Engineer: The target is the divalent-cation tolerance protein CutA from Shewanella: MQPEYLMVITTCPDHDCAQRIASALVQAKLAACVQIVSPVTSVYHWQEQVCQETEYPLHIKCQAKHYQQLQQELQNLHPYEVPQIVAVPLTYGLPAYFDWIKDTTQP

The starting binder is a nanobody: QVQLQESGGGLVQPGGSLRLSCAASGTDVSSYQMGWYRQAPGKERELVASIEKNGVINYAESVEGRFTISRDNVKNTLYLQMNSLKPEDTAMYYCRDDGRRSWGQGTQVTVSS

Modelled complex:
Amino acid sequence: MQPEYLMVITTCPDHDCAQRIASALVQAKLAACVQIVSPVTSVYHWQEQVCQETEYPLHIKCQAKHYQQLQQELQNLHPYEVPQIVAVPLTYGLPAYFDWIKDTTQP
Amino acid sequence: QVQLQESGGGLVQPGGSLRLSCAASGTDVSSYQMGWYRQAPGKERELVASIEKNGVINYAESVEGRFTISRDNVKNTLYLQMNSLKPEDTAMYYCRDDGRRSWGQGTQVTVSS
């Protein structure tokens, strides 16, 4: 089954970056809604070291059919060379909410 | 290999000025978003100022009007001019290449009477 709606997840180095990206994606009608999540501690390998960083997740609600365009714009906006950009399908949801996502995302 | 070396920290009286420098190698200061962060004892590291890839500059509210971030692409160096320093500006200051997720070693700034 192919999903019609996605939540795309990325993480930003600071709140200003998260706000800039969130606003840009909504303005472009690529995302219906972007939640700027409370900061998290990310633990990861980078350049042969274990790093620990505070990051700001974005939860991006969109239509699956716009994912490639959304990914490209997110890459253009994102300050990281290799940003986290992953998607999970929204398998179930309130039908009126999904209709709203569809009606508001016309890039 | 990305290397960032901060310098210019020190002890200064309230109201004084310091200029921090961050010499970069293995990356260009113009290629990615660059920023200055600081961490005071017992506190989390916070953004002070950043320059986006497109040149847009951002400041933390607590330093706006007093601090100026800039870069010199010829010297491959990021700067932070800090004026009107206050005791609450006391912290270790770090340069970061956000794109390459690379930190400098830090330089201590201490503002005390």

Where does it sit?

Analyst: On a site combining target helices (Asp16, Cys17, Arg20, Asn76, Leu77), strands (Tyr44, Trp46, Glu53, Glu55) and loops (Pro13, Asp14, Gln47, Pro79 through Pro83). Numbering is sequential along each chain, not an antibody scheme. All structures and binding effects here are computed, not measured. Each mutant is compared with the parent, the best design so far.

Engineer: What do Y32D in CDR1 and R96Q in CDR3 do together?

Analyst: Tyr32 packs against and hydrogen-bonds to target Glu81, while Arg96 grazes target Pro13, Tyr44, Glu53 and Tyr80. Predicted binding is greatly reduced, and no reliable pose emerges. Losing positive charge and adding negative charge may suit this acidic site poorly, but neither mutation can be singled out.

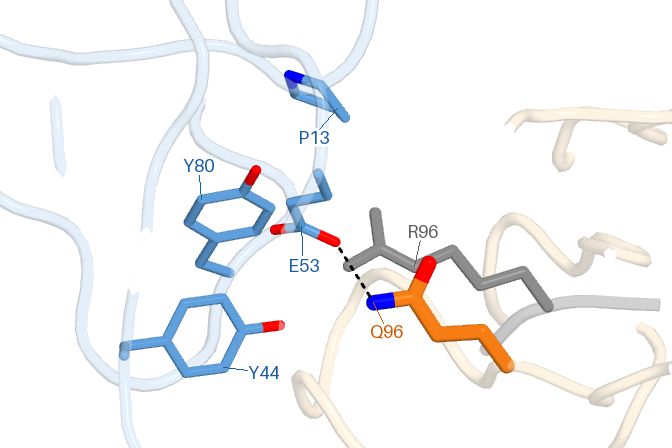
R96Q with target Pro13, Tyr44, Glu53 and Tyr80; in close-ups, old side chains are gray, new ones orange and target residues blue. In every panel, a dashed line is a polar contact in that particular model; some don't hold up in repeat predictions, and the text doesn't count them.

Engineer: And G99A, in CDR3?

Analyst: Gly99 forms backbone-to-backbone hydrogen bonds with target Pro79 and Glu81. The mutant ranks worse. Alanine packs on Tyr80 and Glu81 but keeps only the Glu81 bond, and binder Gln33 loses its bond to target Arg20. A small rearrangement may be responsible.

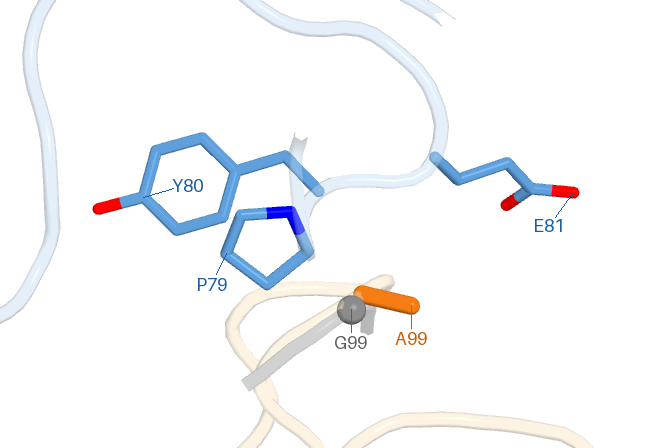
G99A with target Pro79, Tyr80 and Glu81.

Engineer: What about G99Q with R100H?

Analyst: Next to Gly99's backbone bonds, Arg100 makes a salt bridge with target Glu81 and a backbone hydrogen bond to Trp46. Predicted binding is essentially unchanged, so the parent stays. The salt bridge goes, but all those backbone bonds survive and Gln99 packs on Glu81. Position 99 can evidently hold a side chain in this combination.

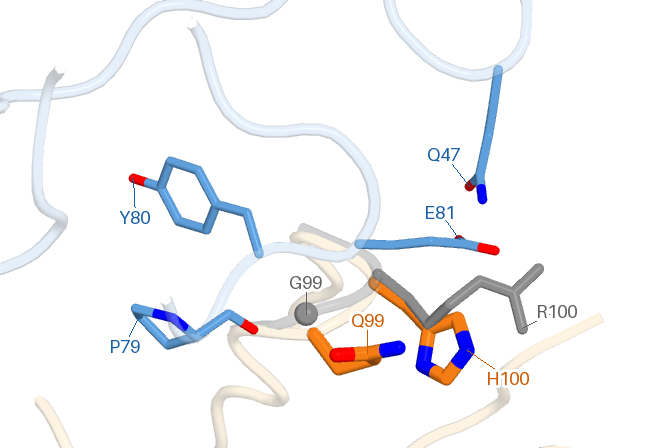
G99Q and R100H with target Gln47, Pro79, Tyr80 and Glu81.

Engineer: Further along CDR3, how do R101E and S102L fare?

Analyst: Arg101 lies against target Tyr44, Trp46 and Tyr80 and hydrogen-bonds to the Val82 backbone; Ser102 bonds to target Gln47. The pair is expected to hurt badly, leaving no trustworthy pose. Glutamate lacks arginine's affinity for aromatic faces and cannot donate its hydrogen bond, though the leucine may also contribute.

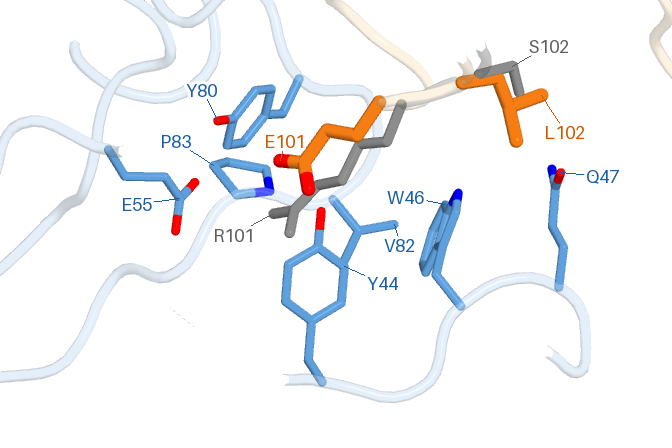
R101E and S102L laid onto the parent's pose, with target Tyr44, Trp46, Gln47, Glu55, Tyr80, Val82 and Pro83.

Engineer: Suppose Y32D is paired with E52Y in CDR2.

Analyst: Tyr32 contacts target Glu81, and Glu52 packs on target Arg20 and forms a salt bridge with it. Predicted binding is improved, and both mutations enter the parent. Asp32 makes no steady contact, Tyr52 rests against Arg20, and binder Leu47 and Asn58 now reach target Asp16. An aromatic ring may serve better here than a charge, although the two mutations are not separated.

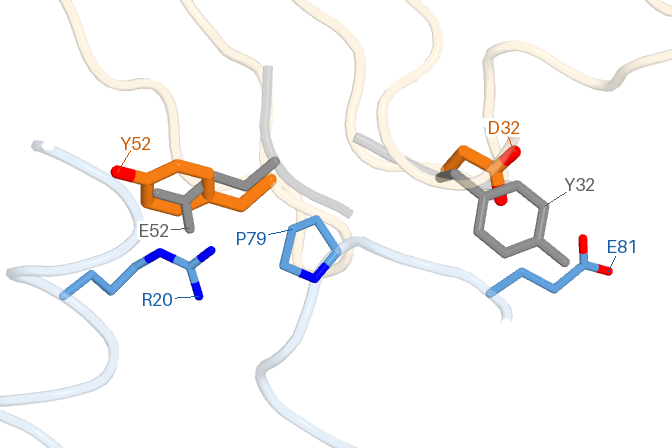
E52Y and Y32D with target Arg20, Pro79 and Glu81.

Engineer: What happens with Q33S in CDR1?

Analyst: Gln33 hydrogen-bonds to target Arg20 and packs on Pro79. This mutant ranks far worse. Serine retains Pro79 but loses Arg20, and binder Tyr37 and Lys53 lose bonds to target Asp14 and Asn76, respectively. Shortening the side chain seems to loosen this parent's polar network.

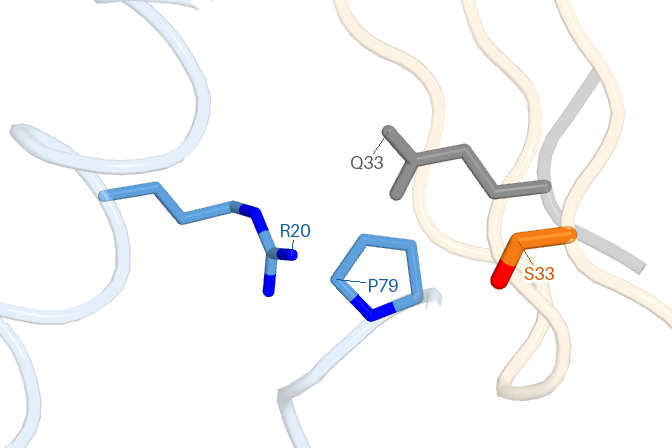
Q33S with target Arg20 and Pro79.

Engineer: And N58L in CDR2?

Analyst: Asn58 hydrogen-bonds to target Asp16. The mutation is expected to hurt substantially. Leucine packs on Asp16, and binder Tyr52 gains a bond to target Arg20 while Lys53 loses its bond to target Asn76. In this parent, the new contacts apparently do not repay the lost ones.

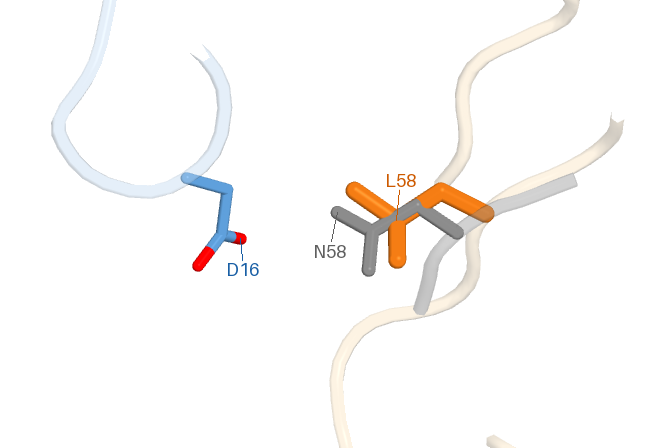
N58L with target Asp16.

Engineer: How about Q33S together with D98I in CDR3?

Analyst: Gln33 touches target Arg20 and Pro79, and Asp98 sits near the like-charged target Asp14. The combination ranks better and becomes the parent. Ile98 packs on target Pro13, Pro79 and Tyr80, and Ser33 bonds to the Pro79 backbone. Since Q33S alone ranks far worse, D98I makes the difference, probably by replacing repulsion with nonpolar packing.

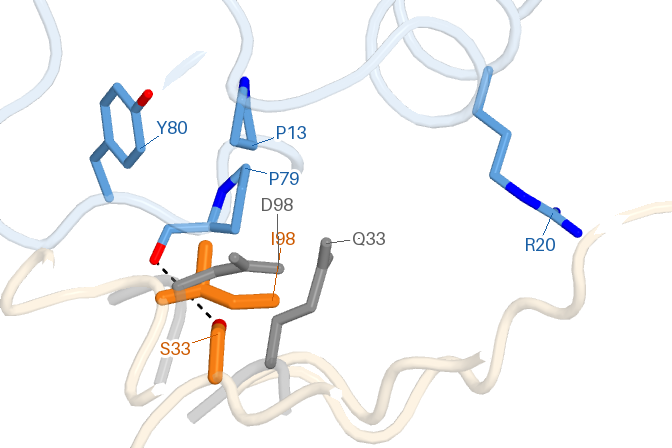
D98I and Q33S with target Pro13, Arg20, Pro79 and Tyr80.

Engineer: What does I98W do there?

Analyst: Ile98 nestles against target Pro13, Pro79 and Tyr80. With tryptophan, predicted binding is sharply reduced and the model finds no dependable pose. The double ring is probably too bulky for that space.

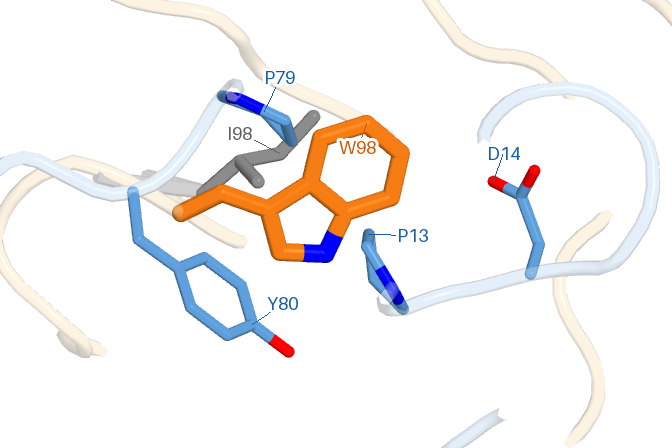
I98W with target Pro13, Asp14, Pro79 and Tyr80.

Engineer: Take Y52N with G99N.

Analyst: Tyr52 now packs on target Cys17 and Pro79, and Gly99 pairs with the Glu81 backbone. The mutant ranks much worse. Asn52 only brushes target Asn76 and Leu77. Asn99 packs on Tyr80 and Glu81, but binder Arg101 loses its bond to target Val82. Either the missing ring or the disturbed CDR3 could be responsible.

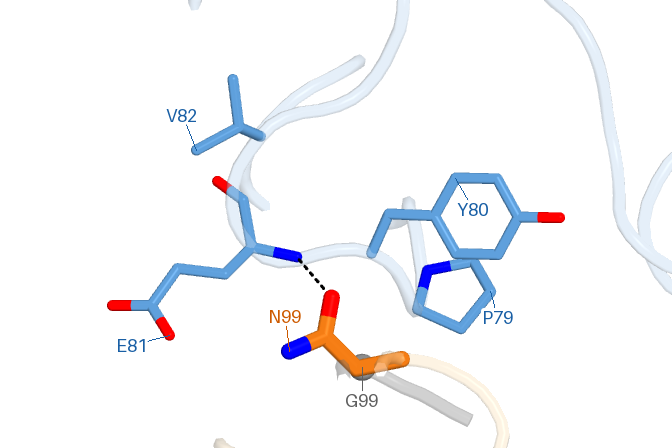
G99N with target Pro79, Tyr80, Glu81 and Val82.

Engineer: What about R100S alone?

Analyst: In this parent Arg100 only skims target Trp46 and Glu81. Predicted binding is heavily reduced. Ser100 makes a backbone bond to Trp46, but binder Asp32 comes near target Glu81, and framework Tyr37 and Leu47 lose target Asp14 and Asp16. The cost appears indirect, since the arginine's own contacts hardly explain it.

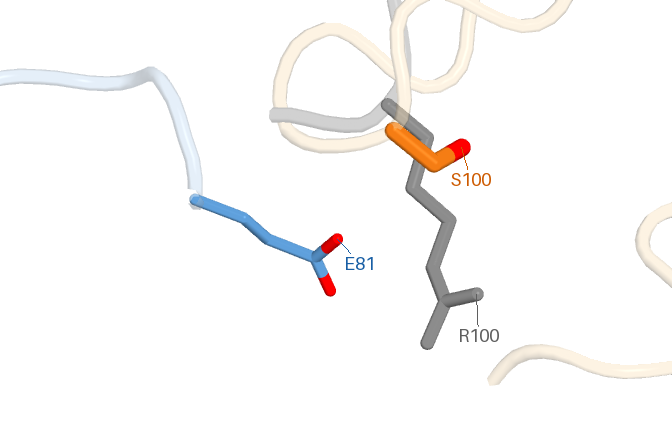
R100S with target Glu81.

Engineer: And S102D?

Analyst: Ser102 makes only glancing contact with target Gln47. Aspartate is expected to hurt considerably. It hydrogen-bonds to target Trp46, but the pose shifts: binder Glu44 meets target Thr41 and Thr54, while Ser33 and Tyr37 lose target Pro79 and Asp14. Extra negative charge may disfavor the original placement.

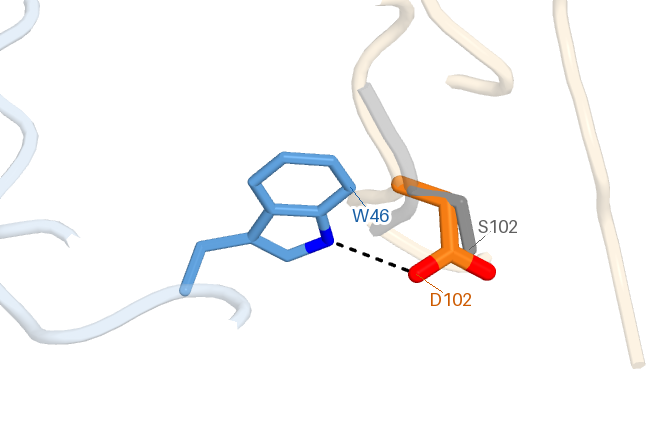
S102D with target Trp46, the old binder laid onto the new pose.

Engineer: How does S102T compare?

Analyst: It starts from the same faint contact with target Gln47. Predicted binding is about unchanged, and the parent keeps serine. Threonine touches Gln47 just as lightly, so a small, neutral side chain seems sufficient.

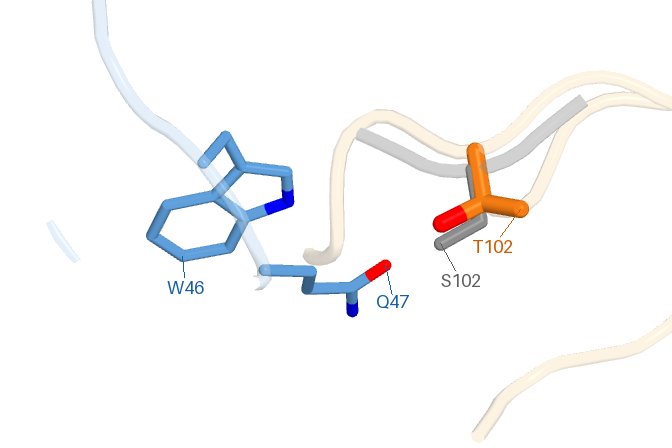
S102T with target Trp46 and Gln47.

Engineer: What of G99D with S102A?

Analyst: Gly99 bonds to the target's Glu81 backbone, and Ser102 grazes Gln47. Together the mutations rank far worse, with no credible pose. An aspartate beside Glu81 could be repelled, though alanine's share is unknown.

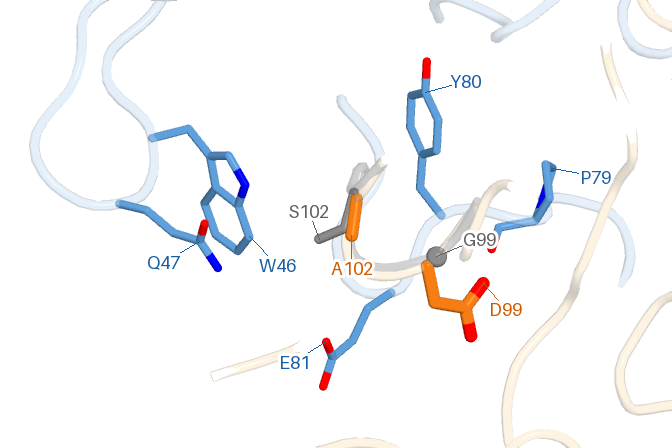
G99D and S102A laid onto the parent's pose, with target Trp46, Gln47, Pro79, Tyr80 and Glu81.

Engineer: And Y52D with R100K?

Analyst: Tyr52 lies on target Cys17 and Pro79, while Arg100 lightly touches Trp46 and Glu81. Predicted binding is strongly reduced. Lys100 forms a salt bridge with Glu81, and binder Arg96 and Arg101 gain others, but Asp52 scarcely reaches target Arg20 and framework contacts with target Asp14 and Asp16 disappear. The added salt bridges apparently cannot offset the lost packing.

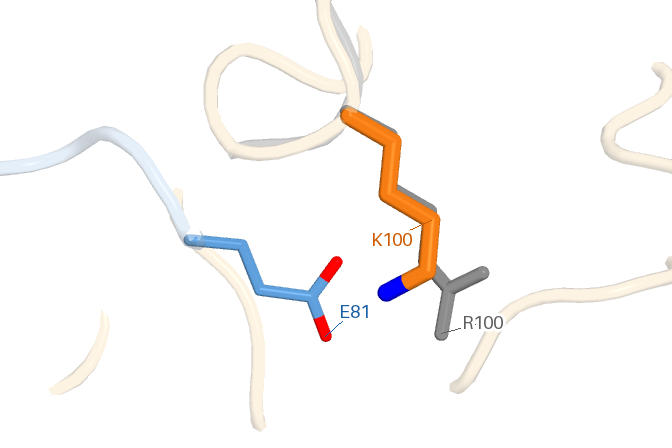
R100K with target Glu81.

Engineer: What does the reversion D32Y do?

Analyst: Asp32 has only marginal contact with target Pro79. Restoring tyrosine is expected to help, and it is carried forward. Tyr32 packs on target Glu81, and Tyr52 gains a hydrogen bond to target Arg20. A neutral ring probably suits that acidic neighbor better, which suggests E52Y drove the earlier paired gain.

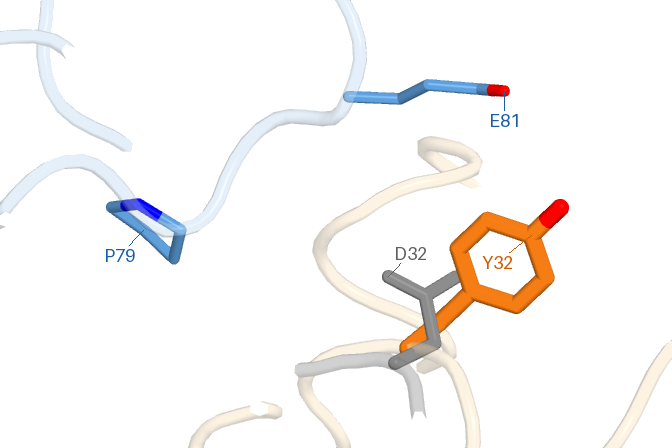
D32Y with target Pro79 and Glu81.

Engineer: What does N58L do in this parent?

Analyst: Here Asn58 packs on and hydrogen-bonds to target Arg20, rather than Asp16. Predicted binding is improved, and the leucine is kept. It packs on both Asp16 and Arg20, and binder Val56 joins it against Arg20, although Tyr52's bond to Arg20 and Arg100's salt bridge with target Glu81 are lost. The same mutation ranks far worse before positions 32, 33 and 98 change, so its value seems to depend on the surrounding interface.

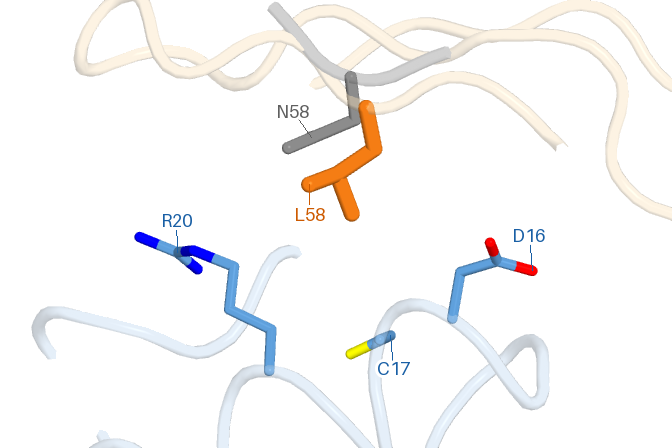
N58L with target Asp16, Cys17 and Arg20.

Engineer: Which design is best overall?

Analyst: That mutant, carrying Q33S, E52Y, N58L and D98I. It ranks far better than the start, with a confidently predicted interface.

Its sequence is: QVQLQESGGGLVQPGGSLRLSCAASGTDVSSYSMGWYRQAPGKERELVASIYKNGVILYAESVEGRFTISRDNVKNTLYLQMNSLKPEDTAMYYCRDIGRRSWGQGTQVTVSS

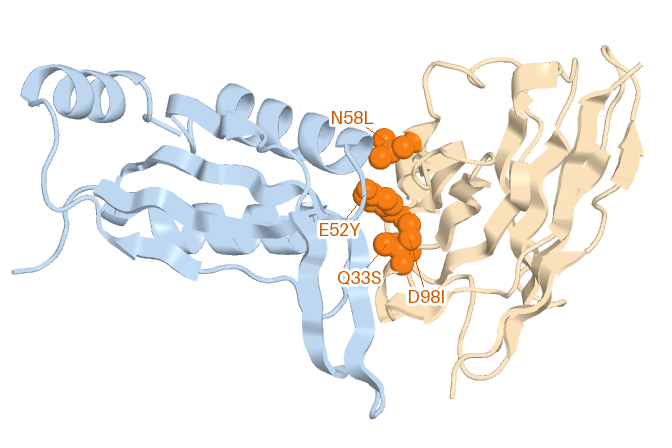
The final complex, with the target pale blue, the binder pale orange and side chains that differ from the start as orange spheres.

Engineer: So what does this target want from a binder?

Analyst: The predictions favor nonpolar packing around backbone hydrogen bonds. Position 98 wants a medium hydrophobic side chain such as isoleucine against target Pro13, Pro79 and Tyr80. Tyrosine suits position 52, on target Arg20 and Pro79, and position 32, on Glu81. Ser33 is favored only alongside Ile98, and Leu58 only in the later setting, where it covers target Asp16 and Arg20.

In CDR3, the predictions favor keeping Gly99 paired with target Glu81, Arg100 bonded through its backbone to Trp46, and Arg101 against Tyr80 and Val82, with serine or threonine at 102. Framework Tyr37 and Leu47 hold target Asp14, and Trp103 holds target Glu53.

They disfavor tryptophan at 98, serine at 100 and added negative charge in CDR3, and both mutants with a short polar residue at 52 rank poorly. Extra salt bridges are no guarantee of better predicted binding, and each mutation needs judging in the parent that will carry it.